# Side-chain replacements in a nanobody against flavin reductase

Target, flavin reductase: MIGTRIDPGILRRVLGQFATGIVVVTAHTDDGLPVGMTVNSFCSVSLEPPLVLFCVSRASRLHPVFTAAPAFAVNVLGEAQRELSLAFARPGLDRFGTLSHRSGAGGVPLLPGALAVVTCTTASVTEAGDHDIVLGRVTELDCDPRSLADPLVFYGGAYRRLASRHADWWTAFS

Starting nanobody, numbered sequentially: QVQLQESGGGLVQAGGSLRLSCAASGSISKITTMGWYRQAPGKQREFVAISNDKSSNYAGSVKGRFTISRDNAKNTVYLQMNSLEPEDTAVYYCNVQTVNGPYWGQGTQVTVSA

All structures and binding changes described here are computed predictions, not laboratory observations.

## 1. N to L at position 57

In the binder's CDR2, N57 rests against target P70 and hydrogen-bonds to the backbone of target G106. Leucine here is predicted to hurt binding severely, so the starting design remains the parent, meaning the best design so far.

No reliable pose emerges. Leucine is about the size of asparagine but has no polar group, which points to the lost hydrogen bond.

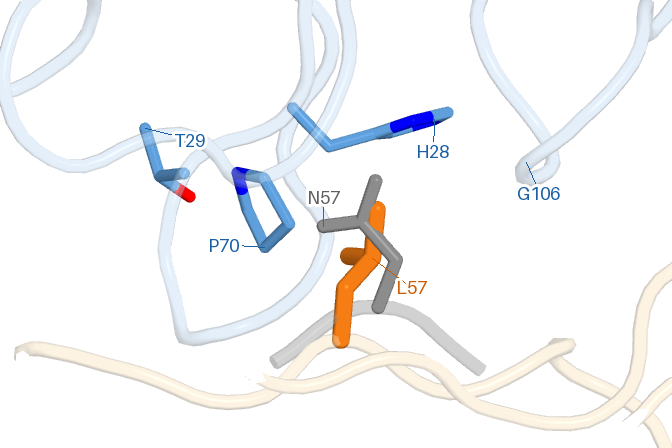
N to L at position 57 near target H28, T29, P70 and G106, with the old side chain gray, the new one orange and target residues blue. The close-ups each come from a single predicted structure, whose polar contacts are dashed; the text goes by what most predictions agree on, which may be fewer bonds.

## 2. I to K at position 50, S to W at positions 51 and 55

These CDR2 residues lie over one patch: I50 contacts target P70, S51 grazes it, and S55 meets target A68. Per the model, the combination greatly impairs recognition, and it is dropped.

The candidate cannot be placed with confidence. A charge against proline or crowding by the tryptophans could be responsible, but their effects cannot be separated.

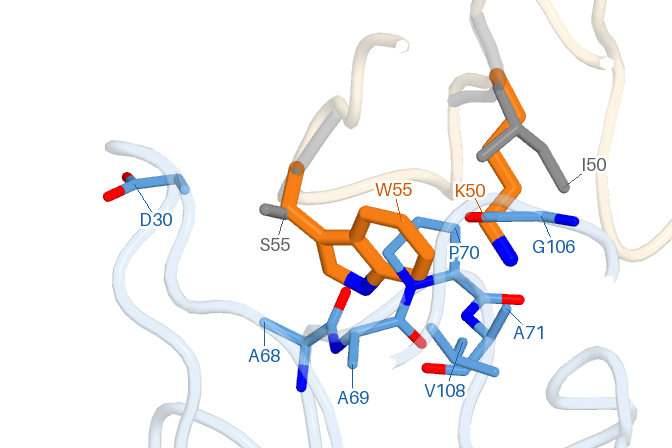
S to W at position 55 and I to K at position 50, overlaid on the parent's pose near target A68, P70 and G106.

## 3. N to R at position 52

Binder N52, also in CDR2, hydrogen-bonds to the target backbone at A68 and A69 and leans on P70. For predicted binding, arginine is highly detrimental, and N52 stays.

The model finds no convincing complex. Arginine can donate hydrogen bonds, but is probably too long to make them where the short amide does.

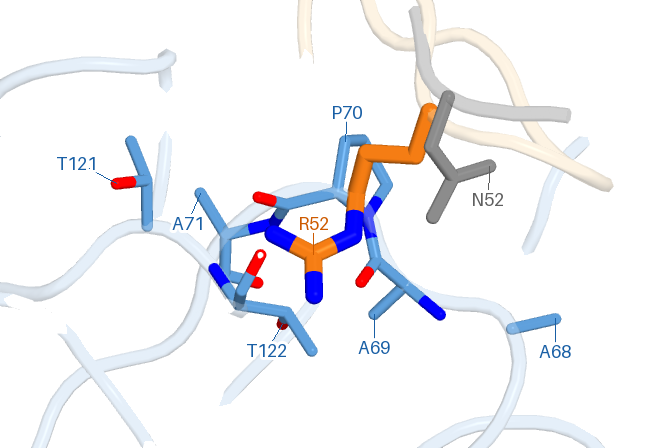
N to R at position 52, overlaid on the parent's pose near target A68, A69 and P70.

## 4. N to M at position 52

Methionine offers the same target stretch, A68 to P70, a flexible, uncharged side chain. Computed affinity falls far below the parent's, and the replacement is discarded.

The pose is again uncertain. Charge alone therefore seems not to explain the arginine result, and losing asparagine's bonds to the backbone is a likelier common cause.

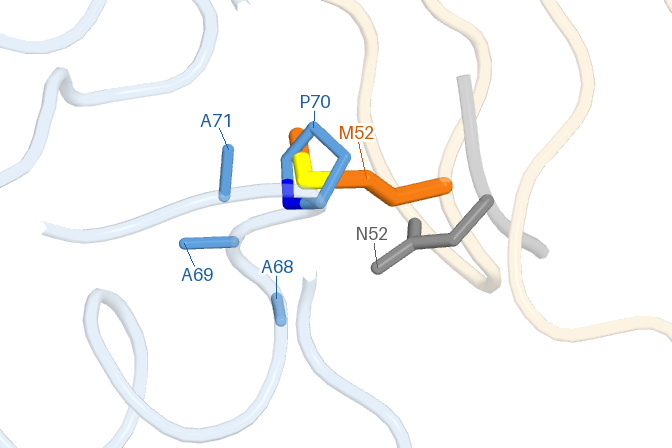
N to M at position 52, superimposed on the parent's pose beside target A68 to A71.

## 5. Q to H at position 97

In the binder's CDR3, Q97 lies against target T121. Histidine is predicted neither to help nor to hurt appreciably, so the parent keeps glutamine.

H97 still touches T121, which may be why it is tolerated. Elsewhere, binder I50 picks up target G106, and binder N57 shifts its packing from target P70 to H28.

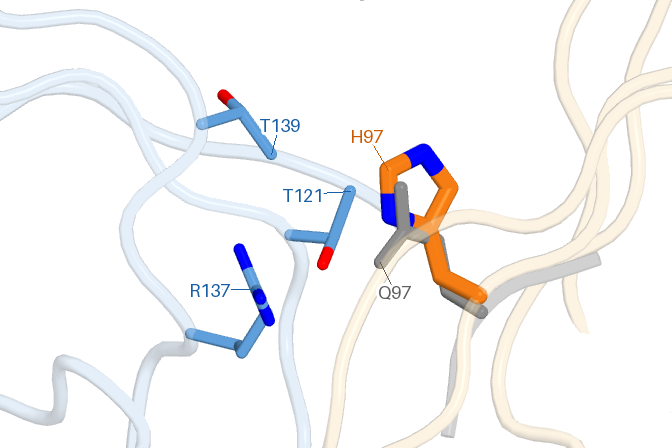
Q to H at position 97, with target T121, R137 and T139.

## 6. N to Q at position 57

This replacement keeps the amide that binder N57 presents to target G106, beside P70, but adds a methylene. The model suggests impaired recognition, and N57 is retained.

There is no dependable pose, although the penalty is smaller than with leucine. Both polarity and reach appear to matter.

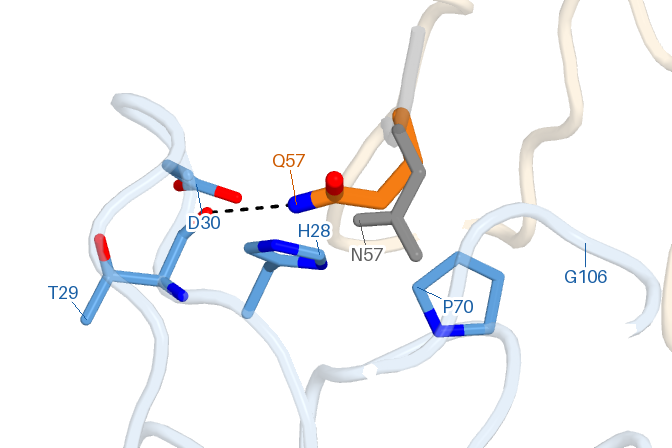
N to Q at position 57, with target H28, T29, D30, P70 and G106.

## 7. N to I at position 52

Isoleucine puts a compact, branched hydrocarbon where binder N52 bonds to target A68 and A69. The computed effect is strongly detrimental, leaving the parent unchanged.

No trustworthy arrangement is found. Since a shorter nonpolar residue also fares badly, the site seems to need hydrogen bonding as well as a suitable size.

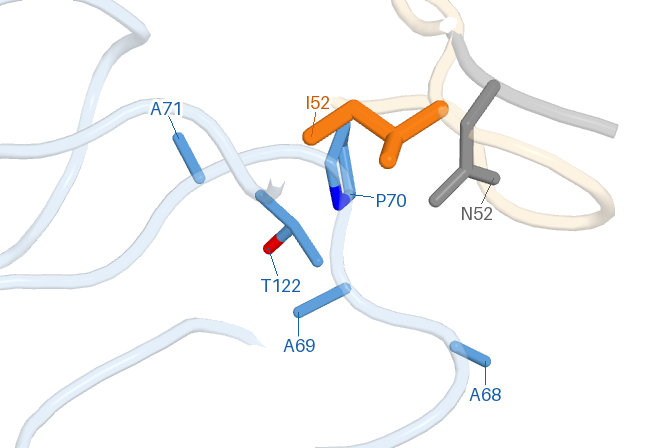
N to I at position 52, overlaid on the parent's pose near target A68, A69 and P70.

## 8. K to T at position 54

K54 in the binder's CDR2 sits against target A68. With threonine, predicted affinity drops sharply relative to the parent, and lysine stays.

The model cannot settle on a pose. A short, branched residue might lose reach or disturb the loop, but the modest original contact does not explain so large a loss.

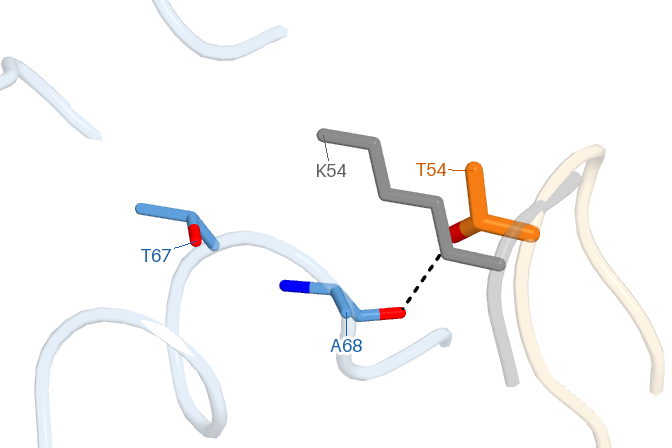
K to T at position 54, with target T67 and A68.

## 9. T to H at position 33

From CDR1, binder T33 presses on target P70. When evaluated, histidine badly hurts predicted binding and is not kept.

Its placement is unresolved. An imidazole ring may simply be too large for the space beside the proline.

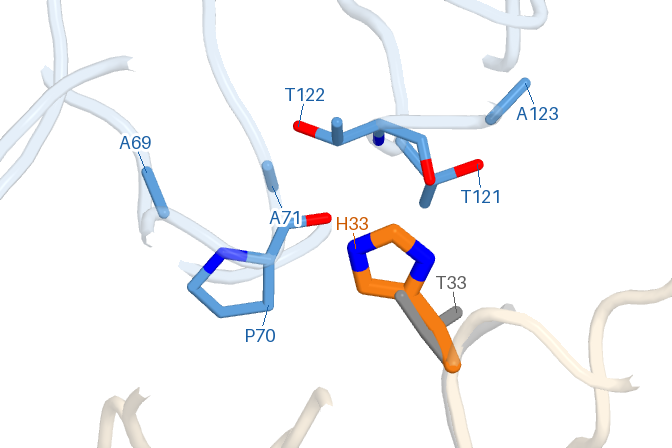
T to H at position 33, superimposed on the parent's pose near target P70 and T121 to A123.

## 10. S to V at position 56

Binder S56, in CDR2, only brushes target D30 and P70. According to the model, valine seriously impairs recognition, so serine remains.

No credible complex results, and such faint contacts do not explain why. Possibly the branched side chain changes the loop shape that positions its neighbors.

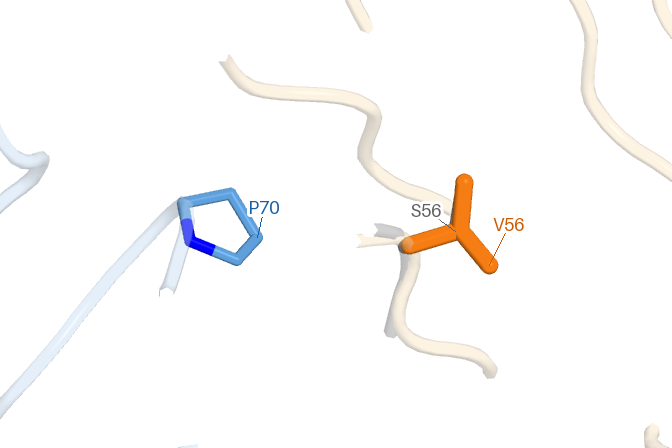
S to V at position 56, overlaid on the parent's pose beside target P70.

## 11. V to Y at position 99

V99 in the binder's CDR3 contacts target L51, while its backbone hydrogen-bonds to target R137. For predicted binding, tyrosine is beneficial, and this candidate becomes the parent.

Y99 keeps the backbone bond and lies against target P49 and A123. Its ring probably covers more of this nonpolar patch than valine can. Binder T32 also gains a hydrogen bond to target T121, binder T33 packs against that threonine, and binder I50 reaches target G106.

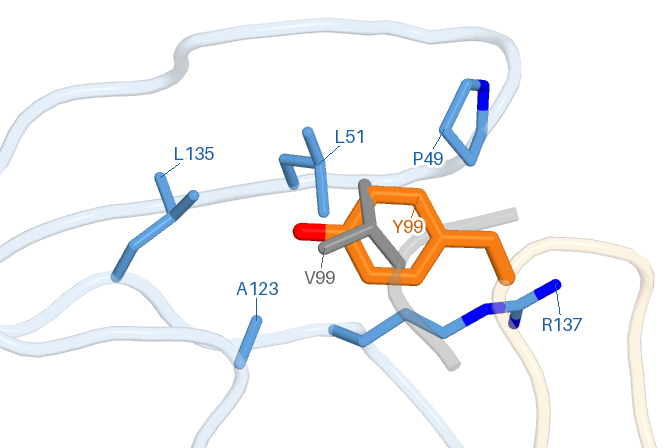
V to Y at position 99, with target P49, L51, A123, L135 and R137.

## 12. S to M at position 55

In the new parent, binder S55 hydrogen-bonds to target D30 and touches A68. With methionine, modelled affinity increases, and M55 is carried forward alongside Y99.

M55 stretches across target D30, A68, A69 and P70, and this broader packing plausibly outweighs the lost serine bond. Binder N57 moves its hydrogen bond from the backbone of target G106 to that of T29, and binder I50 loses its G106 contact.

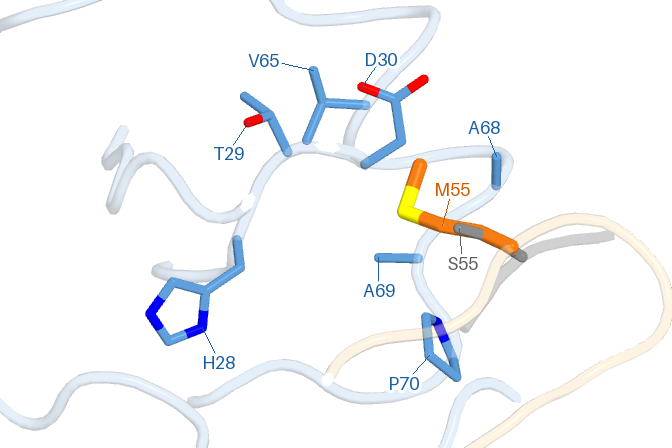
S to M at position 55, with target D30, A68, A69 and P70.

## 13. G to A at position 101

Binder G101, in CDR3, makes only glancing contact with target R137. Alanine leaves computed binding about the same and is not adopted here.

A101 is just as peripheral, so the added methyl seems to contribute little. Hydrogen bonds from binder T32 to target T121 and from the binder's T98 backbone to target R137 disappear without evident cost.

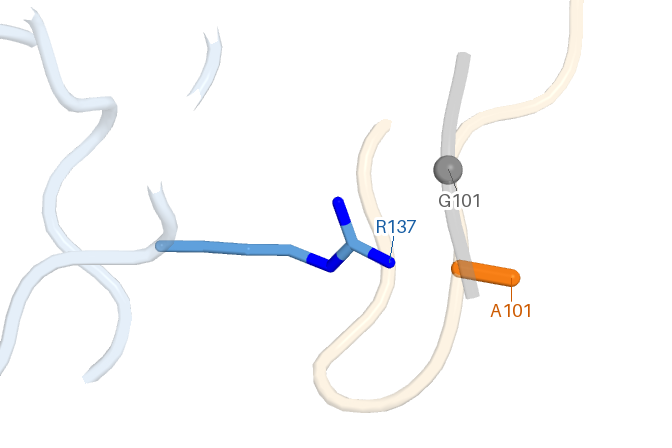
G to A at position 101, beside target R137.

## 14. K to L at position 54, M to D at position 55, G to Y at position 101

Binder K54 now hydrogen-bonds to the backbone of target T67 as well as touching A68. Binder M55 covers target D30 and A68 to P70, while binder G101 skims target R137. Per the model, these replacements greatly weaken recognition, and none is kept.

No reliable pose is available. Aspartate could be repelled by target D30, and leucine cannot make lysine's hydrogen bond, but no single replacement can be blamed.

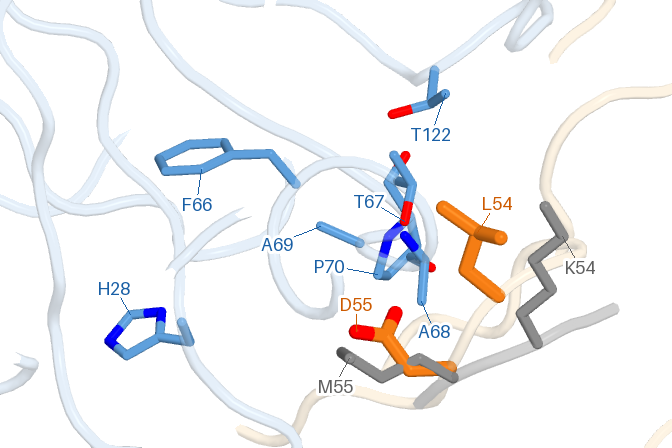
M to D at position 55 and K to L at position 54, overlaid on the parent's pose near target T67 to P70.

## 15. K to R at position 30, T to N at position 32, G to A at position 101

In CDR1, binder K30 hydrogen-bonds to the backbone of target A123. Binder T32 bonds to target T121 and rests on T122 and A123, while binder G101 hardly reaches target R137. The combination is predicted to be beneficial, and all three replacements enter the parent.

R30 only grazes target A123 and S124, N32 reproduces threonine's contacts, and A101 remains marginal. Binder Q97 gains a hydrogen bond to target R137, which may contribute. Alanine alone is neutral in the model, suggesting that the CDR1 changes are involved, but neither is tested separately.

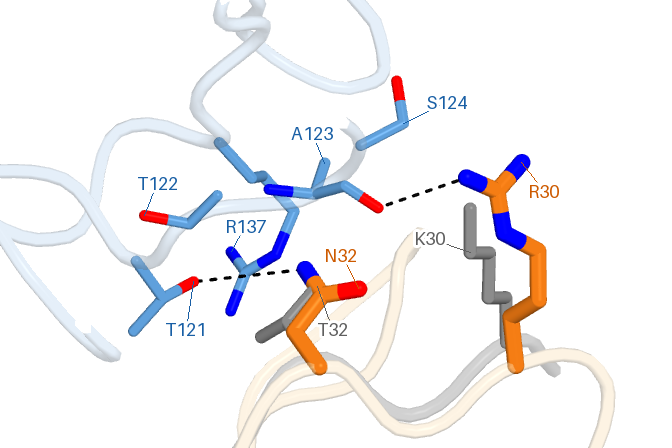
T to N at position 32 and K to R at position 30, with target T121 to S124 and R137.

## 16. I to T at position 50, N to Y at position 52, T to Q at position 98

Binder I50 and N52 both touch target P70, with N52 bonded to the target backbone at A68 and A69. In CDR3, the T98 backbone bonds to target R137. This candidate's expected affinity is far lower than the parent's, and it is set aside.

The complex cannot be modelled confidently. Losing N52 is the leading suspect given the earlier single replacements, though the other changes may add to the damage.

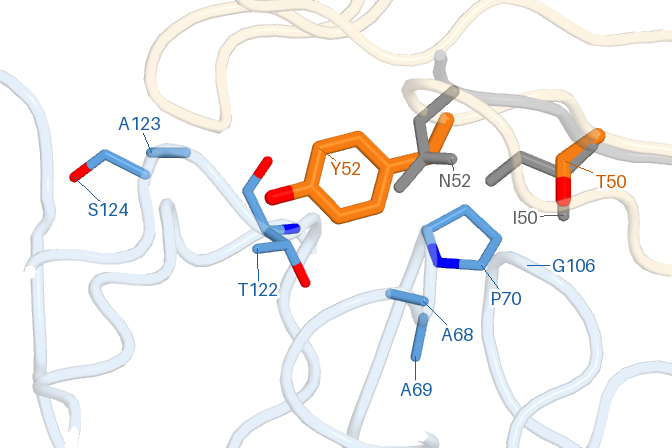
N to Y at position 52 and I to T at position 50, overlaid on the parent's pose near target A68, A69, P70 and G106.

## The best design and what this target favors

Candidate 15 is the best overall, with predicted binding far better than the starting design's. It carries R30, N32, M55, Y99 and A101.

Final sequence: QVQLQESGGGLVQAGGSLRLSCAASGSISRINTMGWYRQAPGKQREFVAISNDKMSNYAGSVKGRFTISRDNAKNTVYLQMNSLEPEDTAVYYCNVQTYNAPYWGQGTQVTVSA

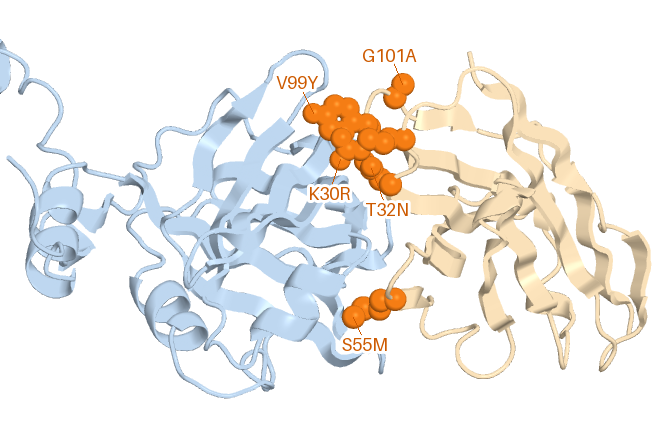
The whole final complex, with the target pale blue, the binder pale orange and side chains that differ from the start as orange spheres.

The predictions favor a binder that meets exposed target backbone with well-placed polar groups: short amides at binder positions 52 and 57, and lysine at 54. Binder T33 and I50 supply compact packing around target P70. In the framework, Y37 and K63 bond to the backbone of target G106 and D31 respectively, and F47 covers target G106 and G107, though these positions go untested.

Extra nonpolar surface is favored at selected sites, namely flexible methionine at binder position 55 and aromatic tyrosine at 99. Polar residues at binder positions 32 and 97 suit target T121, while Q97 and the CDR3 backbone engage target R137.

The predictions argue against replacing binder N52 or N57, and against histidine at 33, threonine at 54 or valine at 56. Lysine at 50, tryptophan at 51 or 55, and aspartate at 55 are also suspect, although that evidence comes only from combined replacements.